The target was an AsnC-family transcriptional regulator from Thermoprotei, possibly a single domain of it. The site ran from a helix through an arginine-bearing loop into a strand, and the binder was a 120-residue nanobody.

Target sequence: MAKSAAIVLIQTEIGAESKVLDELYKIPEVKEAYVVYGTYDVVVKIEAEALEKIREIVTNHVRRLPDIRTTVTMIVVEERMKSSPSH

Starting binder: QWQLVESGGGLVQAGGSLRLSCTASGFTGPIESMGWYRQTAGNEREWVALIYSDGGLKYADSVKGRFTISRDNAKNTVYLQMNSLKPEDTAVYYCTAFVRLGPFIGPRYWGQGTPVTVSS

Predicted structure:
Amino acid sequence: MAKSAAIVLIQTEIGAESKVLDELYKIPEVKEAYVVYGTYDVVVKIEAEALEKIREIVTNHVRRLPDIRTTVTMIVVEERMKSSPSH
Amino acid sequence: QWQLVESGGGLVQAGGSLRLSCTASGFTGPIESMGWYRQTAGNEREWVALIYSDGGLKYADSVKGRFTISRDNAKNTVYLQMNSLKPEDTAVYYCTAFVRLGPFIGPRYWGQGTPVTVSS
Repeated sequence: MAKSAAIVLIQTEIGAESKVLDELYKIPEVKEAYVVYGTYDVVVKIEAEALEKIREIVTNHVRRLPDIRTTVTMIVVEERMKSSPSH
Repeated sequence: QWQLVESGGGLVQAGGSLRLSCTASGFTGPIESMGWYRQTAGNEREWVALIYSDGGLKYADSVKGRFTISRDNAKNTVYLQMNSLKPEDTAVYYCTAFVRLGPFIGPRYWGQGTPVTVSS
């Protein structure tokens, strides 16, 4: 049950950030998505069974959205999560 | 280097037709989609029609049924047939290509734009 993960940095057309976020949320493998300030406008975390599936999702679902100017995909090598102290 | 060369813009009366073309050359990576955006004065650029490498098509709601995008793969050329033109279609039309530059980076490229004016 090993999964691969990626962080995708997205530049959108001006004013399209929320619309792009709404569309990205429909993709089942998108686990987290954020509108951010900075060089990029939207950041998503994708989890899938293999890196090839992540590439397929980025190419065929993310990059097919009309209001996207560019994407940069960063493959997750190590992930650490903090629990709430009450857990 | 890379080029997106547009043609076919001009002045046309309402109800008329125009056909835009755009030829892509010199890109170092696969083209994942090509298509057209447009921009009116004082507004943000908006997408109009896109054609994907697998033949999939997408149209903005405002142009569905009136505009048709097509591609000649042998010439790396896309066409936008614009029928039943309305004054609200007046804009600068930009050819675009979304290109993959390796596994991690994929920018969208733009032509210089071709003006379309639809008079009443």

Numbering ran sequentially along each chain, without an antibody scheme. All structures and outcomes were computed, and none was measured. Each variant carried swaps in the reference, the best binder up to that point.

At the start, the binder's CDR3 paired backbones with the target strand from Arg69 to Thr73. Binder Glu32 and Asp54 formed salt bridges with target Arg63 and Arg64, respectively, while binder Trp47, Leu50 and Lys58 gathered around target Pro66.

Lys58 to Thr in CDR2, with Ile105 to Asn in CDR3, was predicted to be detrimental to binding. Lys58 had rested on target Pro66, whereas Ile105 had only grazed the site. The variant could not be placed reliably, so no new contacts explained the loss.

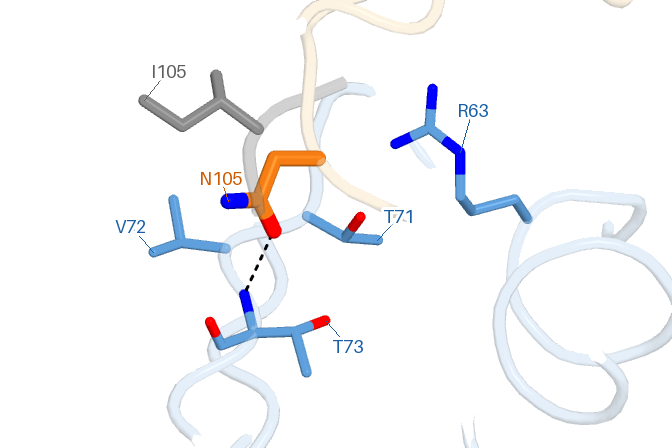
Ile105 to Asn, with the old side chain gray, the new one orange, and target Arg63, Thr71, Val72 and Thr73 blue. In every panel, a dashed line is a polar contact in that particular model; the description keeps to bonds found in a majority of the models.

The model suggested that Arg100 to Glu with Gly102 to Thr, both in CDR3, left affinity far higher than before. Arg100 had sat near the like charge of target Arg55, while Glu100 formed salt bridges with both that arginine and target Arg63. Position 102 made no lasting contact either way, so turning repulsion into attraction was the likelier cause. This variant became the reference.

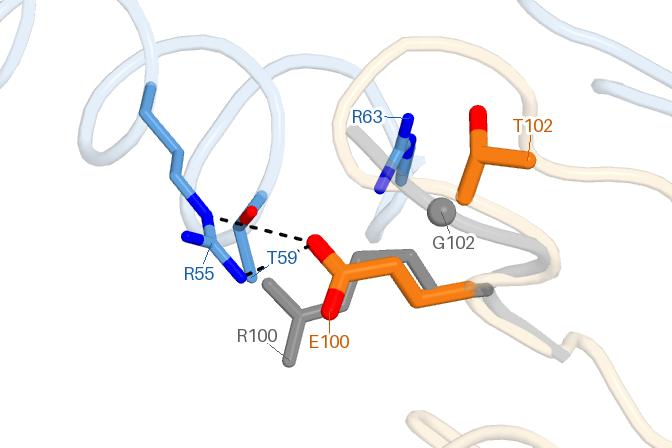
Arg100 to Glu and Gly102 to Thr, with target Arg55, Thr59 and Arg63.

Phe98 to Met and Glu100 to Leu, in CDR3, likely made a much looser binder. Methionine kept the ring's packing against target Arg63 and Ile68. Leucine touched target Arg63 but could form neither of glutamate's salt bridges, and binder Glu32 lost its bridge too, pointing to missing charge pairing as the main cost.

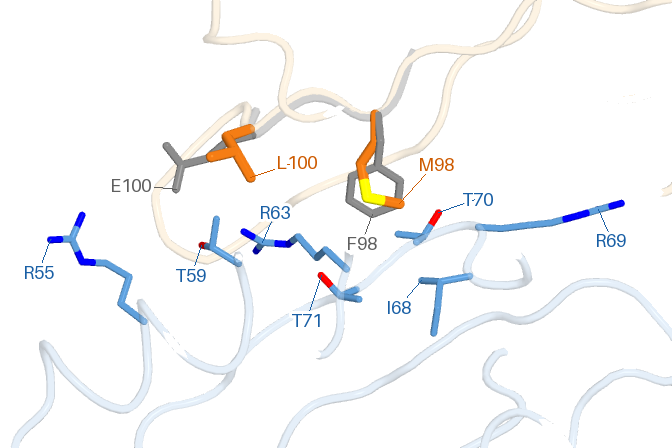
Phe98 to Met and Glu100 to Leu, near target Arg55, Arg63 and Ile68.

The binder with Phe98 to Leu and Phe104 to Met in CDR3 was modelled as a far weaker hit than the reference. Phe98 had covered target Arg63 and Ile68, and Phe104 had lain against target Thr73 and Ile75. Removing both rings may have left the loop poorly supported, but no dependable bound arrangement emerged to show it.

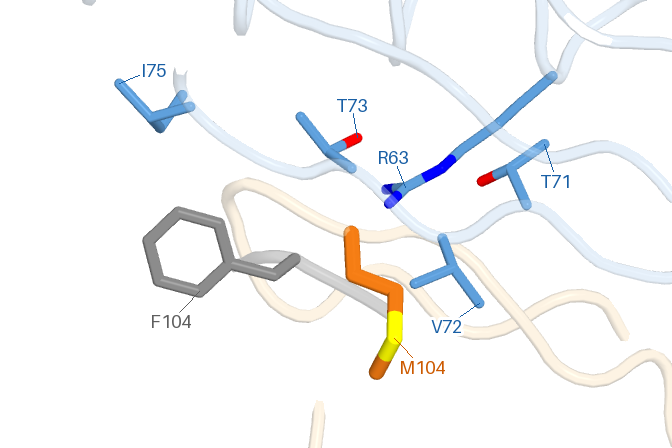
Phe104 to Met, laid onto the earlier design's pose, beside target Thr73 and Ile75.

Against the reference, the CDR3 swaps Phe104 to Asp, Ile105 to Thr and Pro107 to Glu were predicted to give a better binder. Asp104 gave up target Ile75, kept the backbone hydrogen bond to target Thr73, and took over from binder Glu100 the salt bridge to target Arg55. Positions 105 and 107 stayed peripheral, and binder Trp110 gained contact with target Glu13. A dedicated acid for target Arg55 plausibly helped. All three swaps were carried forward.

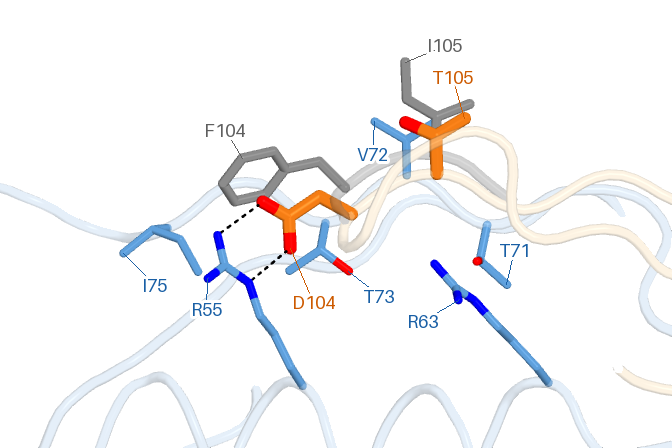
Phe104 to Asp and Ile105 to Thr, with target Arg55, Thr73 and Ile75.

Leu57 to Lys in CDR2, with Glu107 to Arg, had essentially no computed effect on binding. Position 57 had no persistent contact, and 107 only brushed target Arg69 and Thr70 with either charge, which probably explained the indifference. The reference stood.

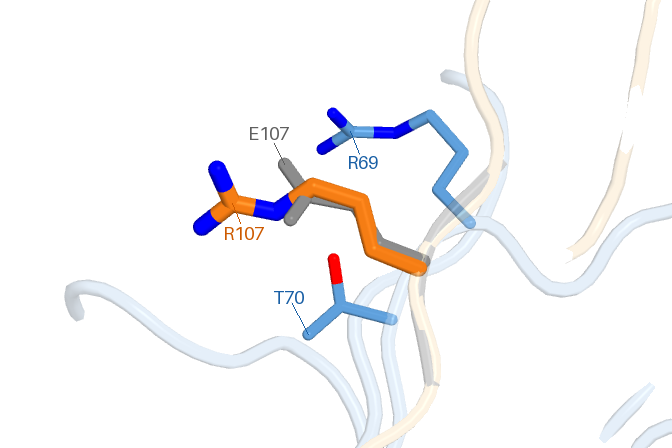
Glu107 to Arg beside target Arg69 and Thr70.

For binding, Glu32 to Asp in CDR1 with Thr102 to Arg was predicted to be detrimental. The shorter acid lost its salt bridge to target Arg63, and binder Asp104 lost its own to target Arg55. Position 102 remained marginal, though adding positive charge near these arginines may have contributed.

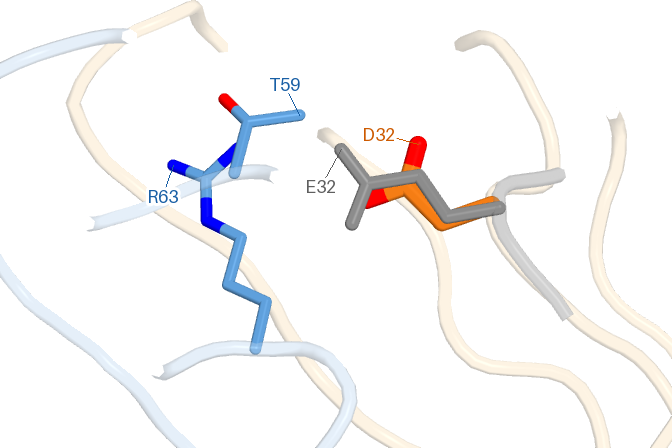
Glu32 to Asp near target Thr59 and Arg63.

Tyr52 to Trp in CDR2, with Gly106 to Ser in CDR3, left modelled affinity lower than before. Tryptophan still lay against target Arg64 but lacked tyrosine's hydrogen bond to its backbone. Ser106 kept the backbone pairing with target Thr71 and added packing and a hydrogen bond to target Arg63. These additions either failed to compensate or perhaps crowded the arginine.

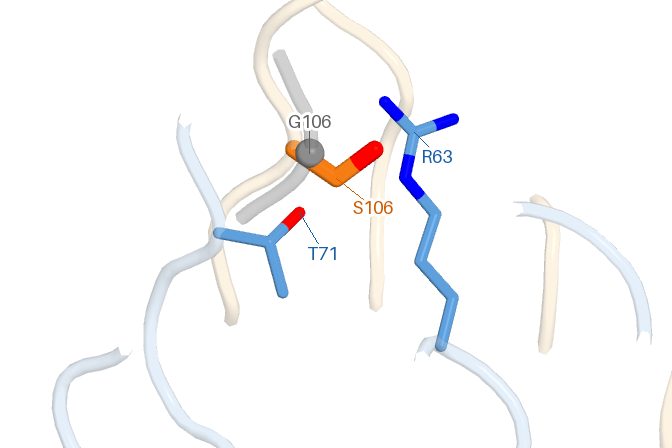
Gly106 to Ser with target Arg63 and Thr71.

Tyr52 to Leu and Phe98 to Tyr likely made the binder far looser. Leu52 also kept the packing on target Arg64 without the hydrogen bond. Tyr98 retained the ring's contacts and gained hydrogen bonds to target Thr71. Burying a hydroxyl can cost more than such bonds repay, but the contacts alone did not explain so large a drop.

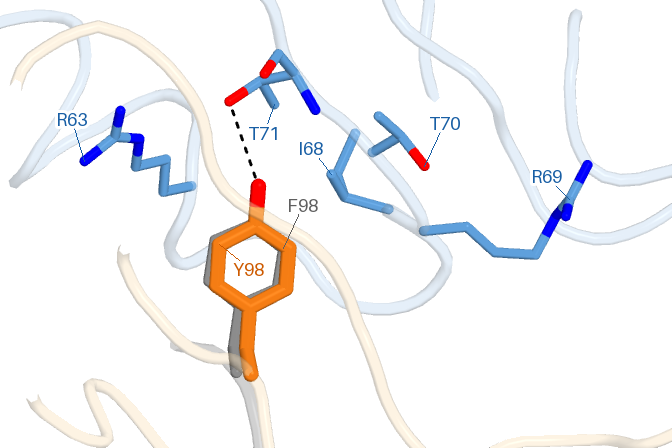
Phe98 to Tyr among target Arg63, Ile68 and Thr71.

The binder with Phe98 to Val and Arg108 to Glu in CDR3 was computed to be a comparable hit, and was not kept. Valine reached target Arg63 but not Ile68. Glu108 lost a hydrogen bond to the target Ile68 backbone and approached the like charge of target Glu13. Its retained backbone pairing and packing with target Arg69 may have been enough.

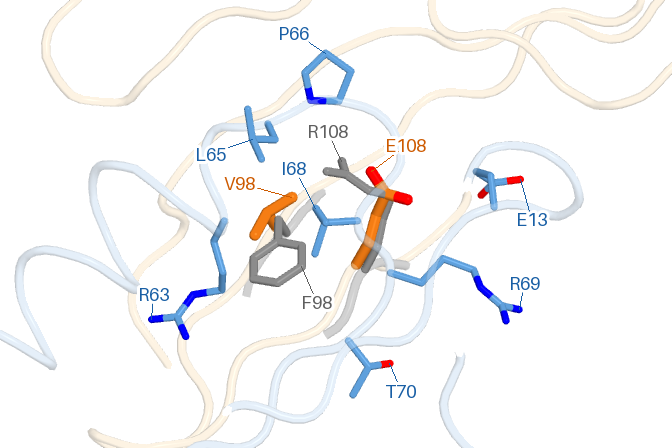
Arg108 to Glu and Phe98 to Val, with target Glu13, Arg63, Ile68 and Arg69.

Against the reference, Phe98 to Leu, Pro103 to Ala and Asp104 to Trp were predicted to leave binding about unchanged. Leu98 lost target Ile68, and Ala103 in CDR3 largely gave up proline's contact with target Arg55. Trp104 traded a salt bridge for packing on target Arg55, Thr73 and Ile75, while binder Glu100 resumed its bridge to that arginine. Gains and losses seemed to cancel, and the reference stayed.

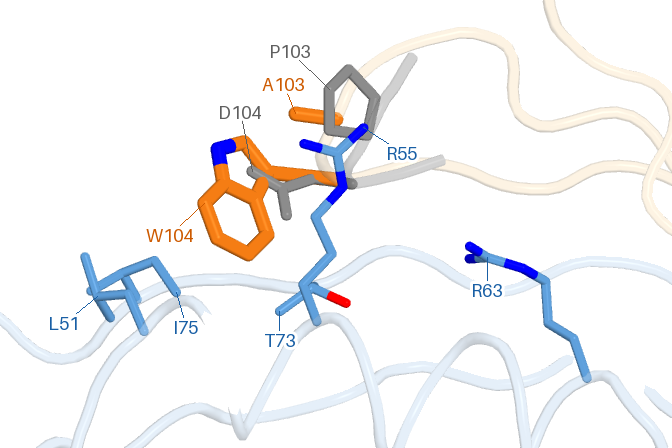
Asp104 to Trp and Pro103 to Ala, near target Arg55, Thr73 and Ile75.

Lys58 to Asp, Phe98 to Arg and Asp104 to Asn were modelled as strongly unfavorable, with no trustworthy placement on the target. The old residues had engaged target Pro66, Arg63 with Ile68, and Arg55, respectively. Putting a positive charge beside one target arginine while removing the acid from another was a plausible cause.

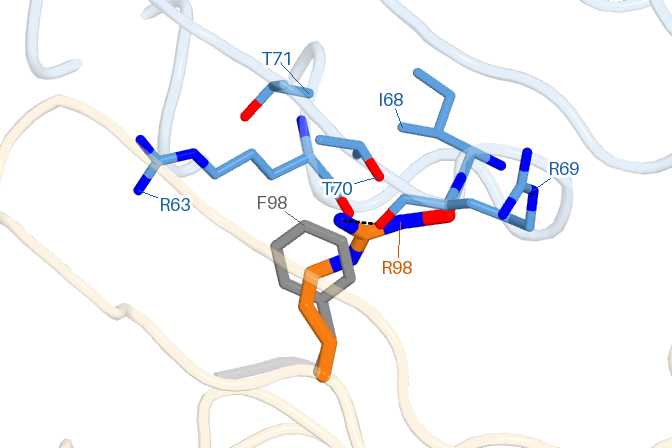
Phe98 to Arg with target Arg63 and Ile68 through Thr71.

Asp54 to Thr in CDR2, Phe98 to Ser and Glu100 to Asp were predicted to be highly detrimental. Asp100 still paired with target Arg63, but Thr54 lost the bridge to target Arg64, and binder Glu32 switched from the first arginine to the second. Small, polar Ser98 preserved almost none of the ring's packing. The damage probably came from positions 54 and 98.

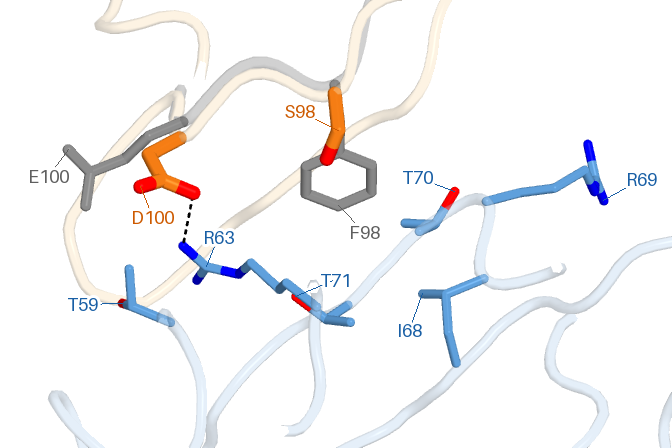
Phe98 to Ser and Glu100 to Asp, near target Thr59, Arg63 and Ile68.

The model suggested that Asp54 to Gly with Gly106 to Ala lowered affinity. Glycine at 54 removed the salt bridge to target Arg64. Ala106 held the backbone bond to target Thr71 and set a methyl against target Arg63, apparently no substitute for the lost charge pair.

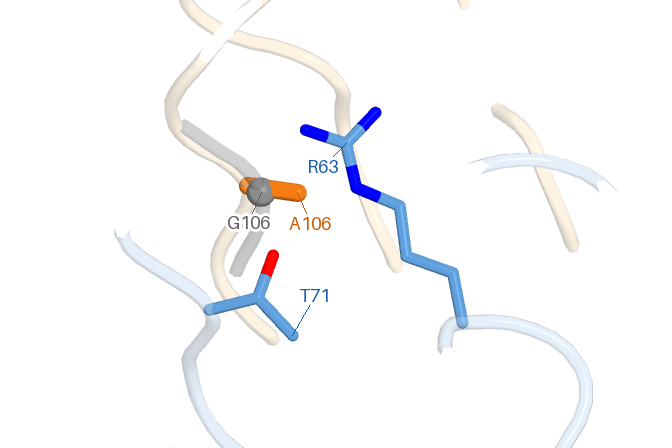
Gly106 to Ala beside target Arg63 and Thr71.

Glu32 to Asp with Pro103 to Asn likely produced a much looser binder. This time Asp32 kept the bridge to target Arg63. Asn103 lost proline's packing on target Arg55 and its backbone hydrogen bond to target Arg63. Proline may have helped shape the loop, although alanine had been tolerated there alongside Trp104.

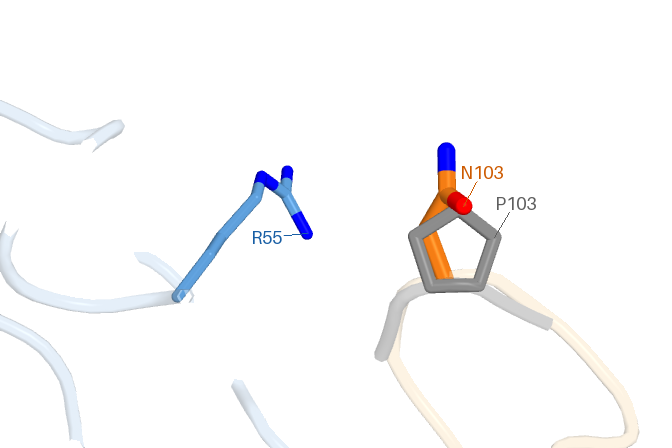
Pro103 to Asn next to target Arg55.

With Phe98 to Leu and Glu107 to Lys, the binder was a comparable predicted hit and did not replace the reference. Leucine again held target Arg63 without Ile68, and position 107 still only skimmed target Arg69 and Thr70. An aromatic ring at 98 thus seemed dispensable in this background.

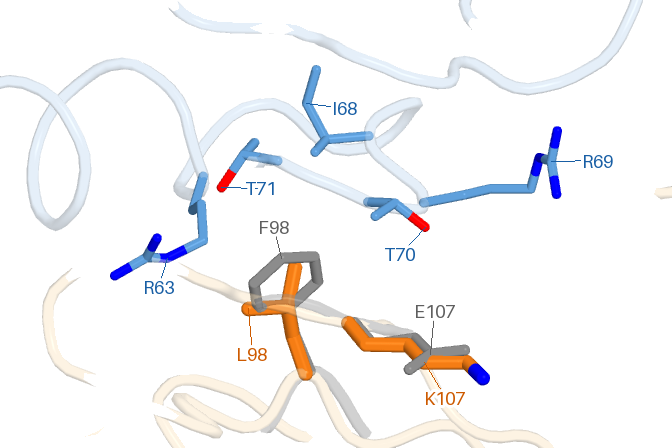
Phe98 to Leu and Glu107 to Lys, with target Arg63, Ile68, Arg69 and Thr70.

Against the reference, Leu50 to Tyr in CDR2 and Thr105 to Ile were predicted to make a better binder. Tyr50 lay on target Pro66 as leucine had, and the restored Ile105 made little contact. Binder framework Tyr37 left target Glu13 and the Pro66 backbone to hydrogen-bond with target Asp67. Aromatic rings stack well on proline, which may have helped, though neither swap was tested alone. This became the reference.

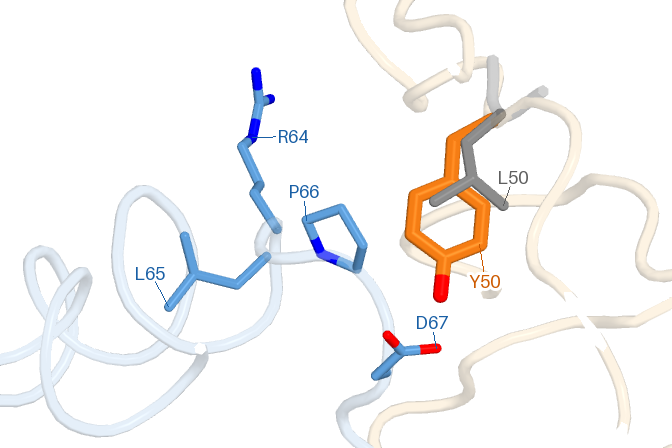
Leu50 to Tyr beside target Arg64, Leu65, Pro66 and Asp67.

Asp54 to Ile with Gly106 to Ile was computed to be very unfavorable. The bridge to target Arg64 vanished, and Ile106 pressed on target Arg63 while keeping its backbone bond. The binder shifted, its framework Tyr37 leaving target Asp67 and its Glu44 leaving target Ile14. Branched bulk at 106 may have displaced a binder already missing an anchor.

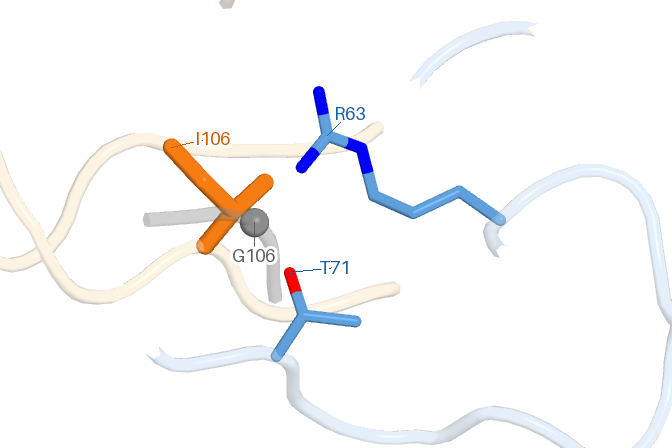
Gly106 to Ile with target Arg63 and Thr71.

Glu100 to Asp with Arg108 to Leu was predicted to be neutral for binding. Asp100 maintained the bridge to target Arg63. Leu108 lost the hydrogen bond to target Ile68 but kept both backbone pairing and packing with target Arg69. Binder Glu32 moved to target Arg64 and binder Tyr50 came off target Pro66, at no evident net cost.

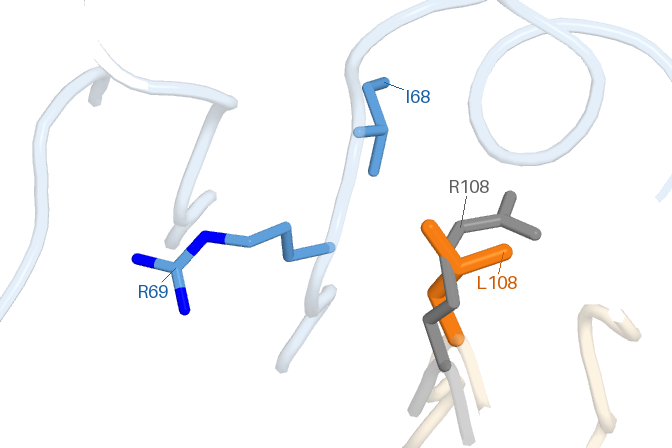
Arg108 to Leu near target Ile68 and Arg69.

The best design overall was the variant that introduced Tyr50, predicted to bind far better than the start. Its net swaps were Leu50 to Tyr, Arg100 to Glu, Gly102 to Thr, Phe104 to Asp and Pro107 to Glu.

Final binder: QWQLVESGGGLVQAGGSLRLSCTASGFTGPIESMGWYRQTAGNEREWVAYIYSDGGLKYADSVKGRFTISRDNAKNTVYLQMNSLKPEDTAVYYCTAFVELTPDIGERYWGQGTPVTVSS

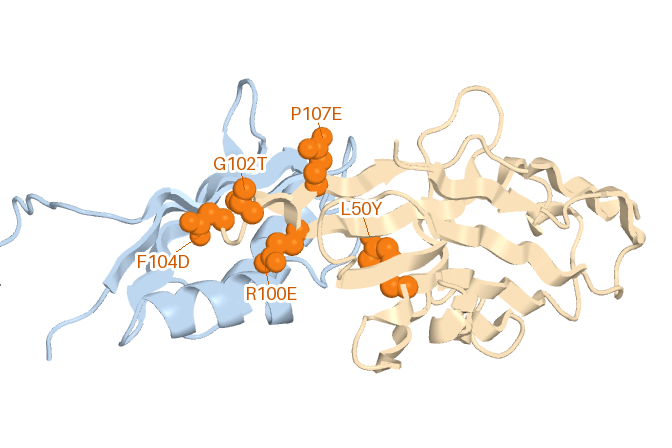
The final complex, with the target pale blue, the binder pale orange, and side chains differing from the start as orange spheres.

Because swaps always came in groups, preferences at single positions remained inferences. Above all, the predictions favored binder acids facing the target's arginines: Glu32 and an acid at 100 for Arg63, Asp54 for Arg64, and Asp104 for Arg55, where tryptophan packing was a comparable alternative in one combination. They also favored binder Tyr50, Trp47 and Lys58 around target Pro66, Tyr52 bonded to the target Arg64 backbone, and Pro103 against target Arg55. Binder positions 104, 106 and 108 carried the backbone pairing with the target strand, with glycine preferred at 106, while side chains at 57, 107 and 108 were permissive.

Binder position 98 suited phenylalanine, or leucine or valine in most combinations, although leucine fared badly with Met104. Methionine, tyrosine, serine and arginine there appeared only in much poorer variants. The predictions further argued against a positive or nonpolar residue at 100, a shorter acid at 32, losing the acid at 54 or the hydrogen bond at 52, and adding bulk at 106.